Side-chain preferences of a minibinder against a DUF6285 domain-containing protein

The target is a DUF6285 domain-containing protein from Alphaproteobacteria.

Target sequence: MHEAPSSQELLSSVIGFLHDVAAPQLSGQAGFHARVAANALALIGRDMALRPEAEARERSLYAQLLQADDRDLPALRQQLCGAIQRGDFDLDDPALLAALRAVTEAQLAIDQPGYSGLTP

Starting minibinder, the initial reference: SIEEKLSKLSDEQRIRFSGVMNGLGPKLKEMAEAGDVDFNEVAARLIEVAAHSSLDEVMKEAIRIFQANR

The two are predicted to dock like this:
Amino acid sequence: MHEAPSSQELLSSVIGFLHDVAAPQLSGQAGFHARVAANALALIGRDMALRPEAEARERSLYAQLLQADDRDLPALRQQLCGAIQRGDFDLDDPALLAALRAVTEAQLAIDQPGYSGLTP
Amino acid sequence: SIEEKLSKLSDEQRIRFSGVMNGLGPKLKEMAEAGDVDFNEVAARLIEVAAHSSLDEVMKEAIRIFQANR
């Protein structure tokens, strides 16, 4: 239980102010910049909310692909890149491609939510 | 320039490129710093593939570059 708003709740409140109150009442460059600022904060908010699960999934996918322990993500990334470079995977290995696609889709859910170019 | 080439892509095409660069770009940059590849040439190649092909094809091209420089 927390008695103060979380960082996510505070961020959501600031985004709402910028989108719903400030930008509609401002004109010209100030209104534009308020909308840009709100969009940037929304990206930060998605990163805070989604990144932990995205990284956990990336760790799990790479560990399974490499048949390794689910350990810290930087080590798994280096191991995977080395394995790819050594030729441990065929160019069109379906397991490798599926893992890389899932990781890319999770990253793009943070950066560009709802983008249809990633759906099969 | 790379920025100019990226500006000519649609949003979908840029997403194909940036998705691959997020996952594999740090290793490509490391290889370029070691002198194994020219980063601008590799990026330009991946942008070209992203302009005409699926995300899977961009990933395969990046993998091919990794394997050519092992």
């Amino acid at each position: 239980m927390h008695e103060a708003p979380s960082s996510q709740e505070l961020l959501s409140s600031v985004i709402g102010f910028l989108h719903d109150v400030a930008a509609p009442q401002l004109s010209g460059q100030a209104g534009f910049h308020a909308r840009v600022a709100a969009n940037a904060l929304a990206l930060i908010g998605r990163d805070m909310a989604l990144r932990p699960e995205a990284e956990a999934r990336e760790r799990s996918l790479y560990a399974q692909l490499l048949q390794a322990d689910d350990r810290d993500l930087p080590a798994l990334r280096q191991q995977l890149c080395g394995a790819i470079q050594r030729g441990d995977f065929d160019l069109d290995d379906p397991a490798l491609l599926a893992a890389l696609r899932a990781v890319t889709e999770a990253q793009l859910a943070i950066d560009q939510p709802g983008y249809s170019g990633l759906t099969p | 320039s790379i920025e100019e080439k990226l500006s000519k892509l649609s949003d979908e095409q840029r997403i194909r490129f940036s998705g691959v660069m997020n996952g594999l770009g740090p290793k490509l940059k490391e290889m370029a710093e070691a002198g194994d590849v020219d980063f601008n040439e590799v990026a330009a190649r991946l942008i070209e593939v992203a302009a005409h092909s699926s995300l899977d094809e961009v990933m395969k091209e990046a993998i091919r570059i990794f394997q050519a420089n092992r």

All structures and outcomes here are computed, with prediction rather than experiment settling each comparison.

The first variant combines I15->G and G19->P in the binder's second helix, where I15 rests against target L108, Q112 and Y115 and G19 grazes target T104. In this variant, the binder's predicted hold on the target is weaker. No reliable bound arrangement emerges. Glycine removes a hydrophobic side chain and proline disrupts helical hydrogen bonding, so either edit could be responsible.

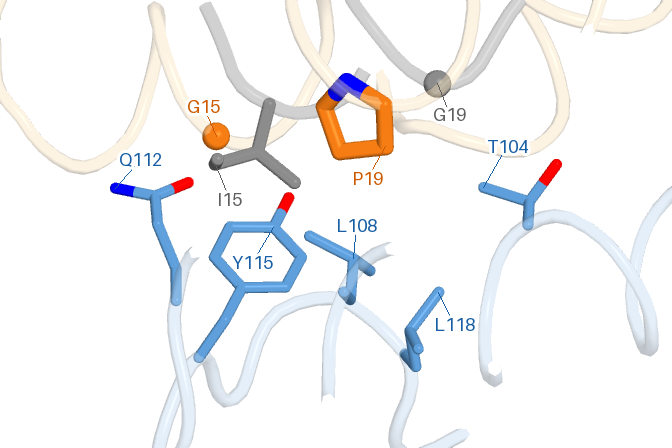
I15->G and G19->P near target T104, L108, Q112 and Y115, with old side chains in gray, new ones in orange and target residues in blue. Each close-up shows one of several predicted models, with close polar atoms joined by dashes; some don't hold up in repeat predictions, and the text doesn't count them.

On the binder's fourth helix, K60->W and I63->M replace a lysine lying against target L91 and L97 and an isoleucine touching target I84, L91 and L96. With these edits, affinity for the target will probably decrease. The variant's placement is uncertain, but this hydrophobic patch may not accommodate a bulky indole, a longer and more flexible methionine, or both together.

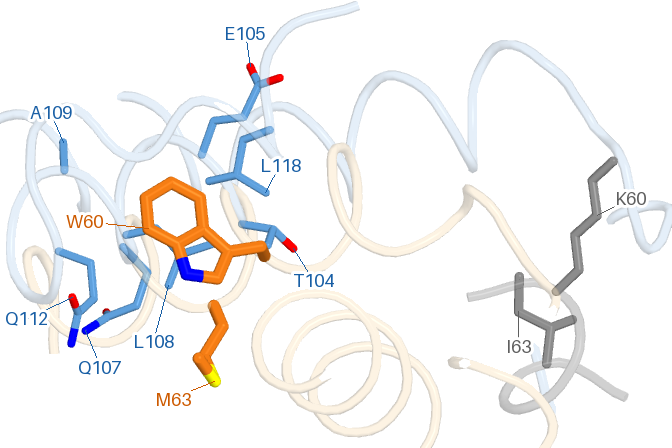
K60->W and I63->M, with the variant laid onto the reference pose and target T104, Q107, L108 and Q112 drawn.

D56->G, also in the fourth helix, replaces the aspartate that forms a salt bridge with target R101. Set against the reference, the variant's computed affinity comes out behind. Its contacts cannot be assigned with confidence. Glycine cannot pair with arginine and also favors helices poorly, so the cost may involve both charge and backbone stability.

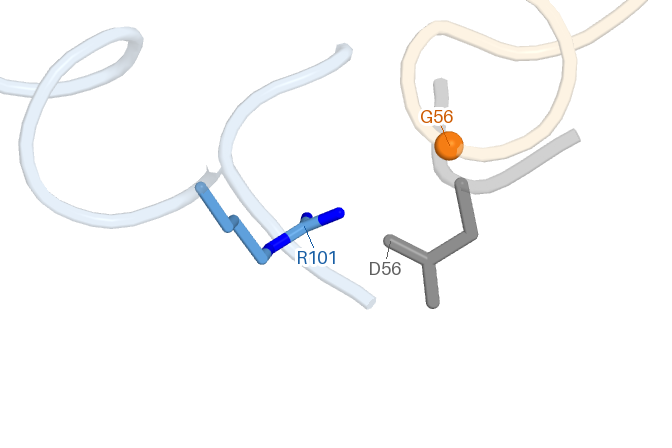
D56->G beside target R101.

D11->E lengthens a second-helix side chain that touches target Y115, while K60->L changes the lysine beside target L91 and L97. The binder's modelled hold is weaker in this variant, and its position on the target is unresolved. Both edits look chemically mild, one keeping a charge and the other offering leucine to leucines, and the contacts do not explain the result.

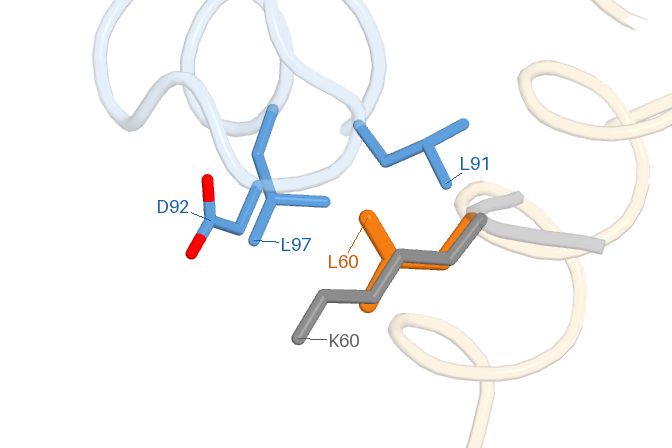
K60->L with target L91, D92 and L97.

E12->H alters the neighboring binder glutamate, which also lies against target Y115. With histidine here, affinity is expected to fall. The prediction offers no dependable view of the new contacts. Because the edit stands alone, it suggests that a largely neutral ring is a poor substitute for an acidic side chain at this position.

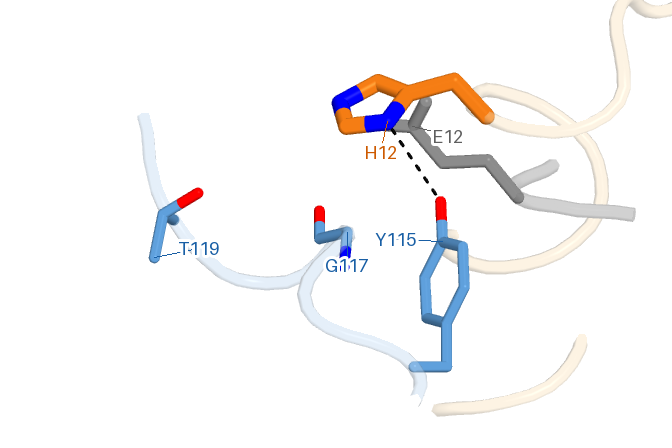
E12->H with target Y115, G117 and T119.

I15->M exchanges the branched side chain resting on target L108, Q112 and Y115 for an unbranched one. The variant's predicted affinity comes out about even with the reference. Methionine meets the same target residues, which suggests that the site accepts more than one shape of medium-sized hydrophobic side chain. The edit is not carried forward.

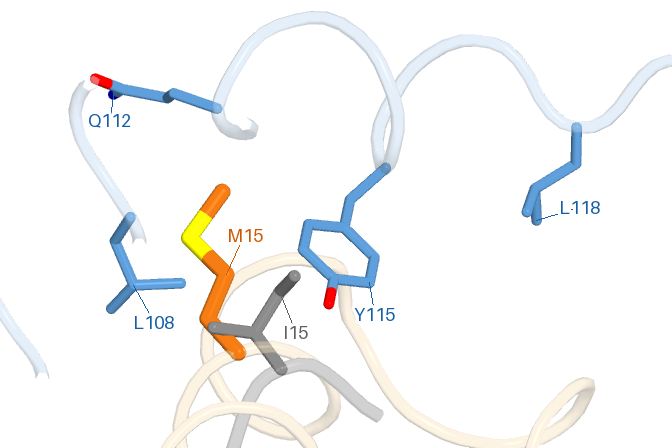
I15->M among target L108, Q112, Y115 and L118.

M31->R changes a second-helix methionine that only brushes target Q85. In this variant, the binder's hold is predicted to be weaker, and no well-defined complex results. So marginal a contact hardly explains the loss, although a charged group might be unwelcome where methionine contributes to the binder's own packing.

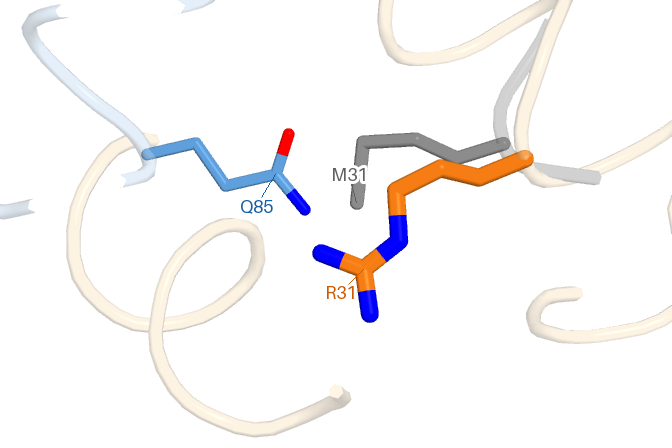
M31->R beside target Q85.

E12->R and R70->E reverse two binder charges, one against target Y115 and the other in the terminal loop against target Q85 and R86. With both reversals, affinity will probably drop. The binding geometry is left in doubt. A preference for an acid at binder position 12 would fit, but the terminal edit may contribute as well.

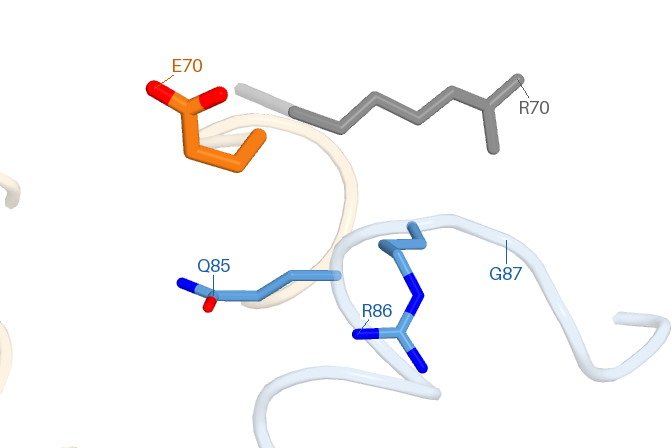
R70->E with target Q85, R86 and G87.

G19->L adds a side chain where the binder scarcely reaches target T104, and D56->S replaces the salt-bridge partner of target R101. In computed affinity, this variant trails the reference. It has no trustworthy placement, so the reasons are conjectural: leucine may crowd a close approach between helices, and serine cannot supply the negative charge of aspartate.

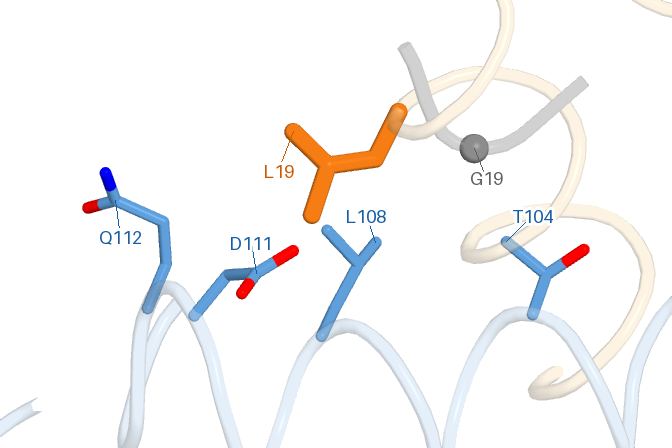
G19->L, with the variant laid onto the reference pose and target T104, L108, D111 and Q112 drawn.

D11->L and E12->V turn both binder acids adjoining target Y115 into hydrophobic residues. The predicted hold on the target is weaker, with no clear binding mode. Although a tyrosine ring can favor nonpolar neighbors, this end of the binder helix may need polar groups, and valine is also a relatively poor helix former.

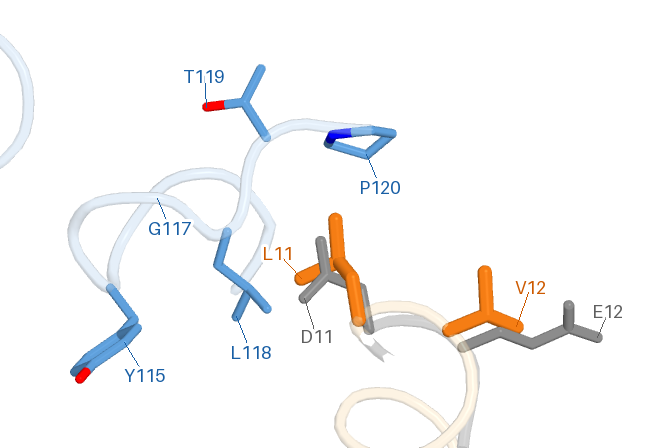
D11->L and E12->V with target Y115, L118, T119 and P120.

M31->I alters the light contact with target Q85, while Q67->Y replaces a fourth-helix glutamine that hydrogen bonds to the backbone of target I84 and F89. With this pair, affinity is likely to decrease. The new contacts are uncertain. Tyrosine cannot reproduce the donor and acceptor geometry of an amide, a plausible cause, though the edit at binder position 31 cannot be excluded.

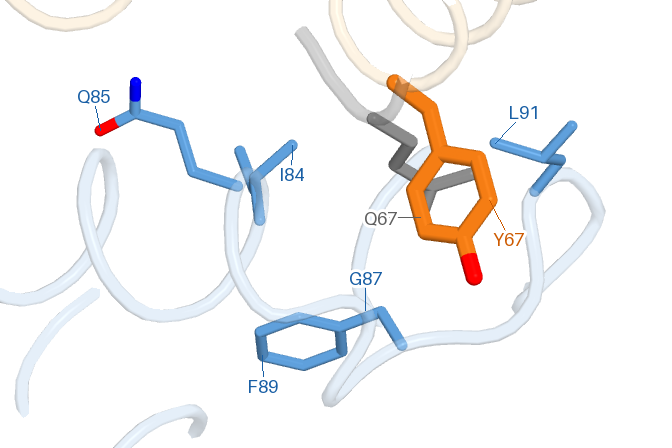
Q67->Y with target I84, Q85, G87, F89 and L91.

E12->M and R70->S neutralize the binder residues that touch target Y115 and target Q85 and R86, respectively. Against the reference, the variant's modelled affinity comes out behind, and the binder is not reliably located. Losing the acid could matter, as could shortening the terminal side chain, and the two effects cannot be separated.

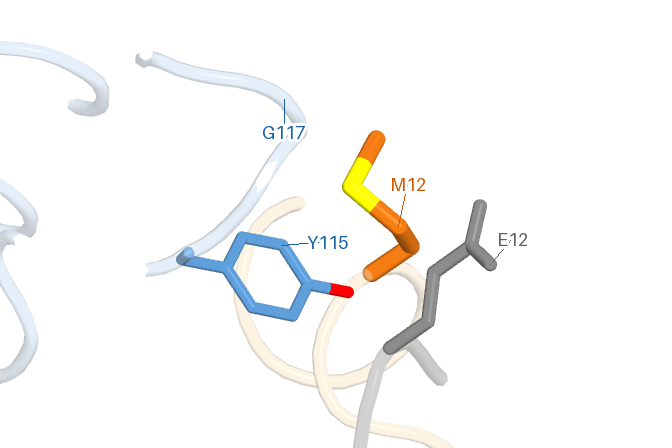
E12->M with target Y115 and G117.

I15->H puts an imidazole in place of the isoleucine seated on target L108, Q112 and Y115. In this variant, the binder's computed hold is weaker. No convincing complex is available to inspect, but the tolerance of methionine suggests that histidine is too polar or too rigid for this site.

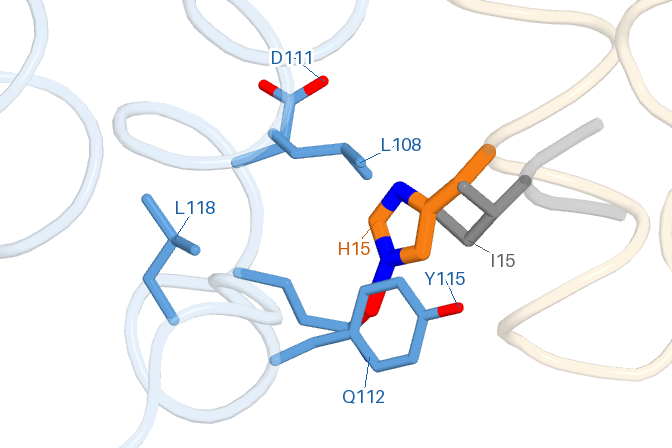
I15->H among target L108, D111, Q112 and Y115.

S18->W enlarges a second-helix serine that skims target L108, and K60->H replaces the lysine along target L91 and L97. With these edits, affinity will probably decline. How the variant would sit is unclear. Tryptophan may be too large for the gap, or histidine may lack the flexible reach of lysine.

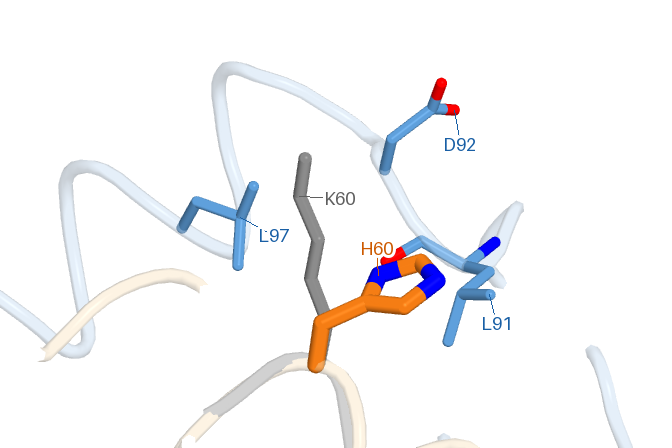
K60->H, with the variant laid onto the reference pose and target L91, D92 and L97 drawn.

E12->L replaces the acid next to target Y115, and L55->I reshapes a fourth-helix leucine that touches target T104. The variant's predicted affinity falls short of the reference, without a settled orientation. This again fits a preference for an acid at binder position 12, although branching nearer the backbone at position 55 could also disturb packing.

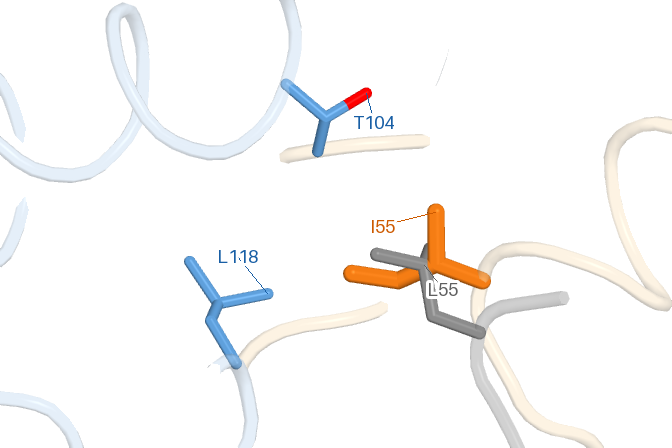
L55->I, with the variant laid onto the reference pose and target T104 and L118 drawn.

N22->H changes a second-helix asparagine against target Q107, and K60->V shortens the side chain against target L91 and L97. The binder's hold is expected to be weaker, and its contacts remain undetermined. Every replacement of binder K60 so far accompanies a loss, which hints that lysine suits the site, but each comes with a second edit.

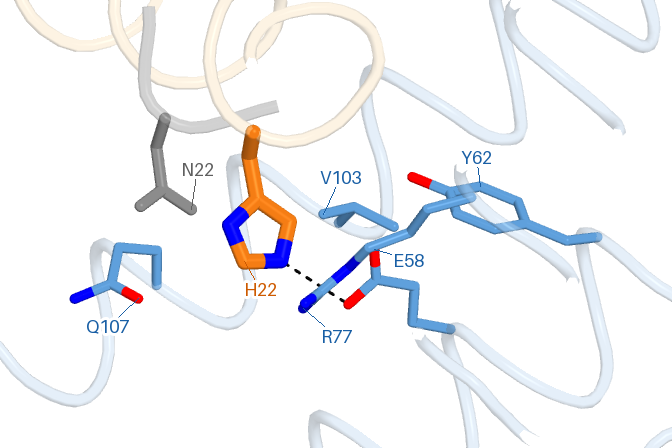
N22->H with target Y62, V103 and Q107.

M59->F introduces an aromatic ring into the fourth helix, where methionine lies against target L100 and R101. With this edit, affinity is predicted to increase greatly, and the variant becomes the reference. F59 rests on target L100. Nearby, binder L55 gains contact with target R101 and binder D56 with target L97, while binder I63 loses target L96. The broad, rigid ring probably fills this hydrophobic site better than flexible methionine and helps to seat the helix.

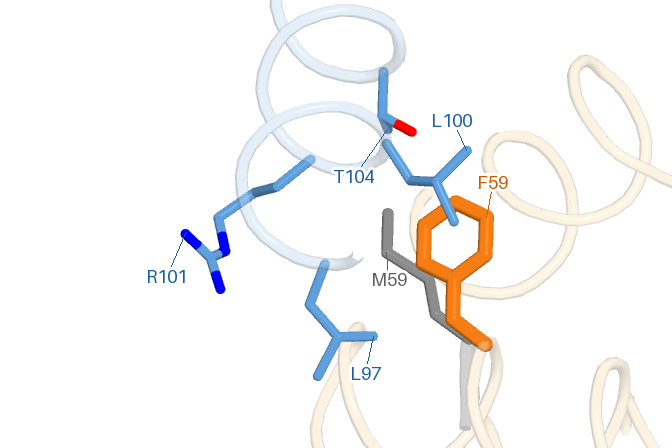
M59->F among target L97, L100, R101 and T104.

With F59 retained, E12->D shortens the acid against target Y115, and K27->L replaces a second-helix lysine that touches target C81 and, in this reference, hydrogen bonds to target Q85. Set against the reference, the variant's computed affinity comes out ahead, and both edits are carried forward.

The binder shifts, bringing L27 against target R77 and L80 and giving D12 a backbone hydrogen bond with target Y115. Binder R16 now hydrogen bonds to target Y115 and lies against both it and L118. Binder I15, L55 and D56 lose contact with target L108, T104 and L97, respectively. The gain may reflect leucine's nonpolar packing, the new bonds around the tyrosine, or both.

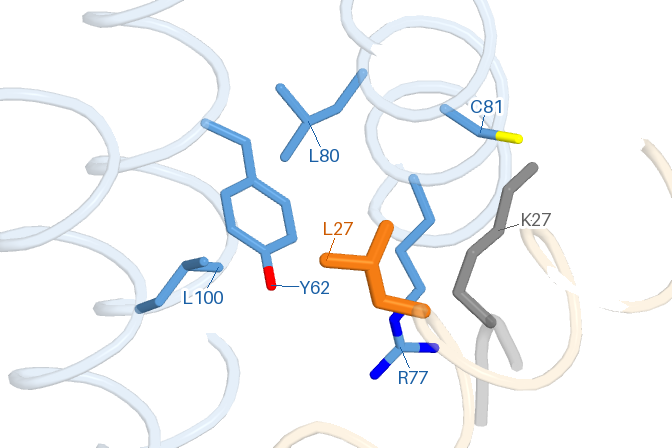
K27->L, with the old binder laid onto the new pose and target R77, L80 and C81 drawn.

D12->E restores glutamate where aspartate has the backbone hydrogen bond with target Y115, and G23->I adds a side chain where the second helix only grazes target E58, V103 and Q107. In this variant, the binder's predicted hold is stronger, and it becomes the reference.

The binder shifts again. I23 settles against target L100 and V103, and E12 touches target Y115 while hydrogen bonding to target T119. Binder I15 regains target L108 and binder L27 meets target C81 and Q85, whereas binder R16 gives up its contacts with target Y115 and L118. Isoleucine plausibly covers hydrophobic surface that glycine leaves open, although its contribution is not isolated from that of glutamate.

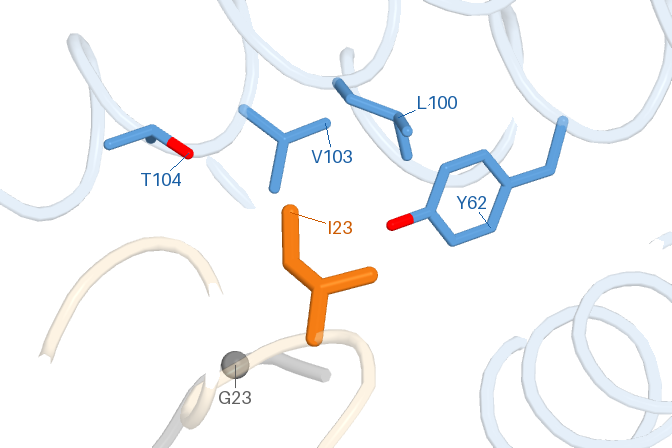
G23->I, with the old binder laid onto the new pose and target Y62, L100, V103 and T104 drawn.

This variant is the best overall. It differs from the start by G23->I, K27->L and M59->F, has a confidently modelled interface, and is predicted to bind far better.

Final sequence: SIEEKLSKLSDEQRIRFSGVMNILGPLLKEMAEAGDVDFNEVAARLIEVAAHSSLDEVFKEAIRIFQANR

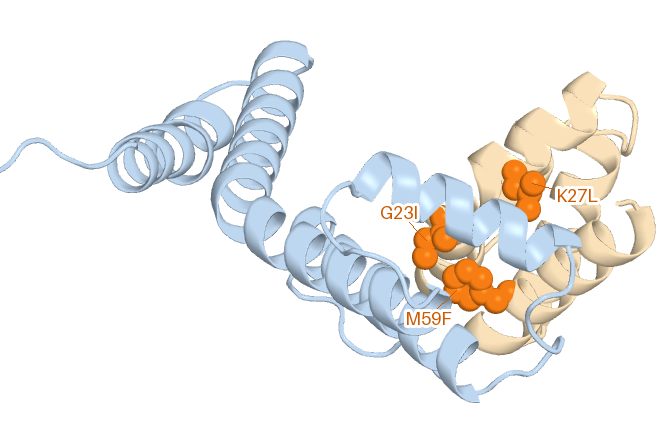
The whole final complex, with the target in pale blue, the binder in pale orange and the side chains that differ from the start as orange spheres.

The predictions favor a binder that lays hydrophobic side chains from two helices across the target's helical surface. The clearest preference is for phenylalanine at binder position 59, against target L100. Isoleucine at 23, on target L100 and V103, and leucine at 27, on target C81 and Q85, extend that surface, though each is supported only by a paired edit. Binder position 15 takes isoleucine or methionine against target L108 and Y115, while binder L55, K60 and I63 supply further packing along the fourth helix.

Around this center, the favored polar groups on the binder are aspartate at 56 to pair with target R101, an acid at 12 beside target Y115 and, less certainly, glutamine at 67 to bond with the backbone of target I84 and F89. Single edits argue against histidine at binder positions 12 and 15, arginine at 31 and glycine at 56. Paired edits add more tentative warnings against proline or leucine at 19, tryptophan at 18, and replacing binder K60 or R70.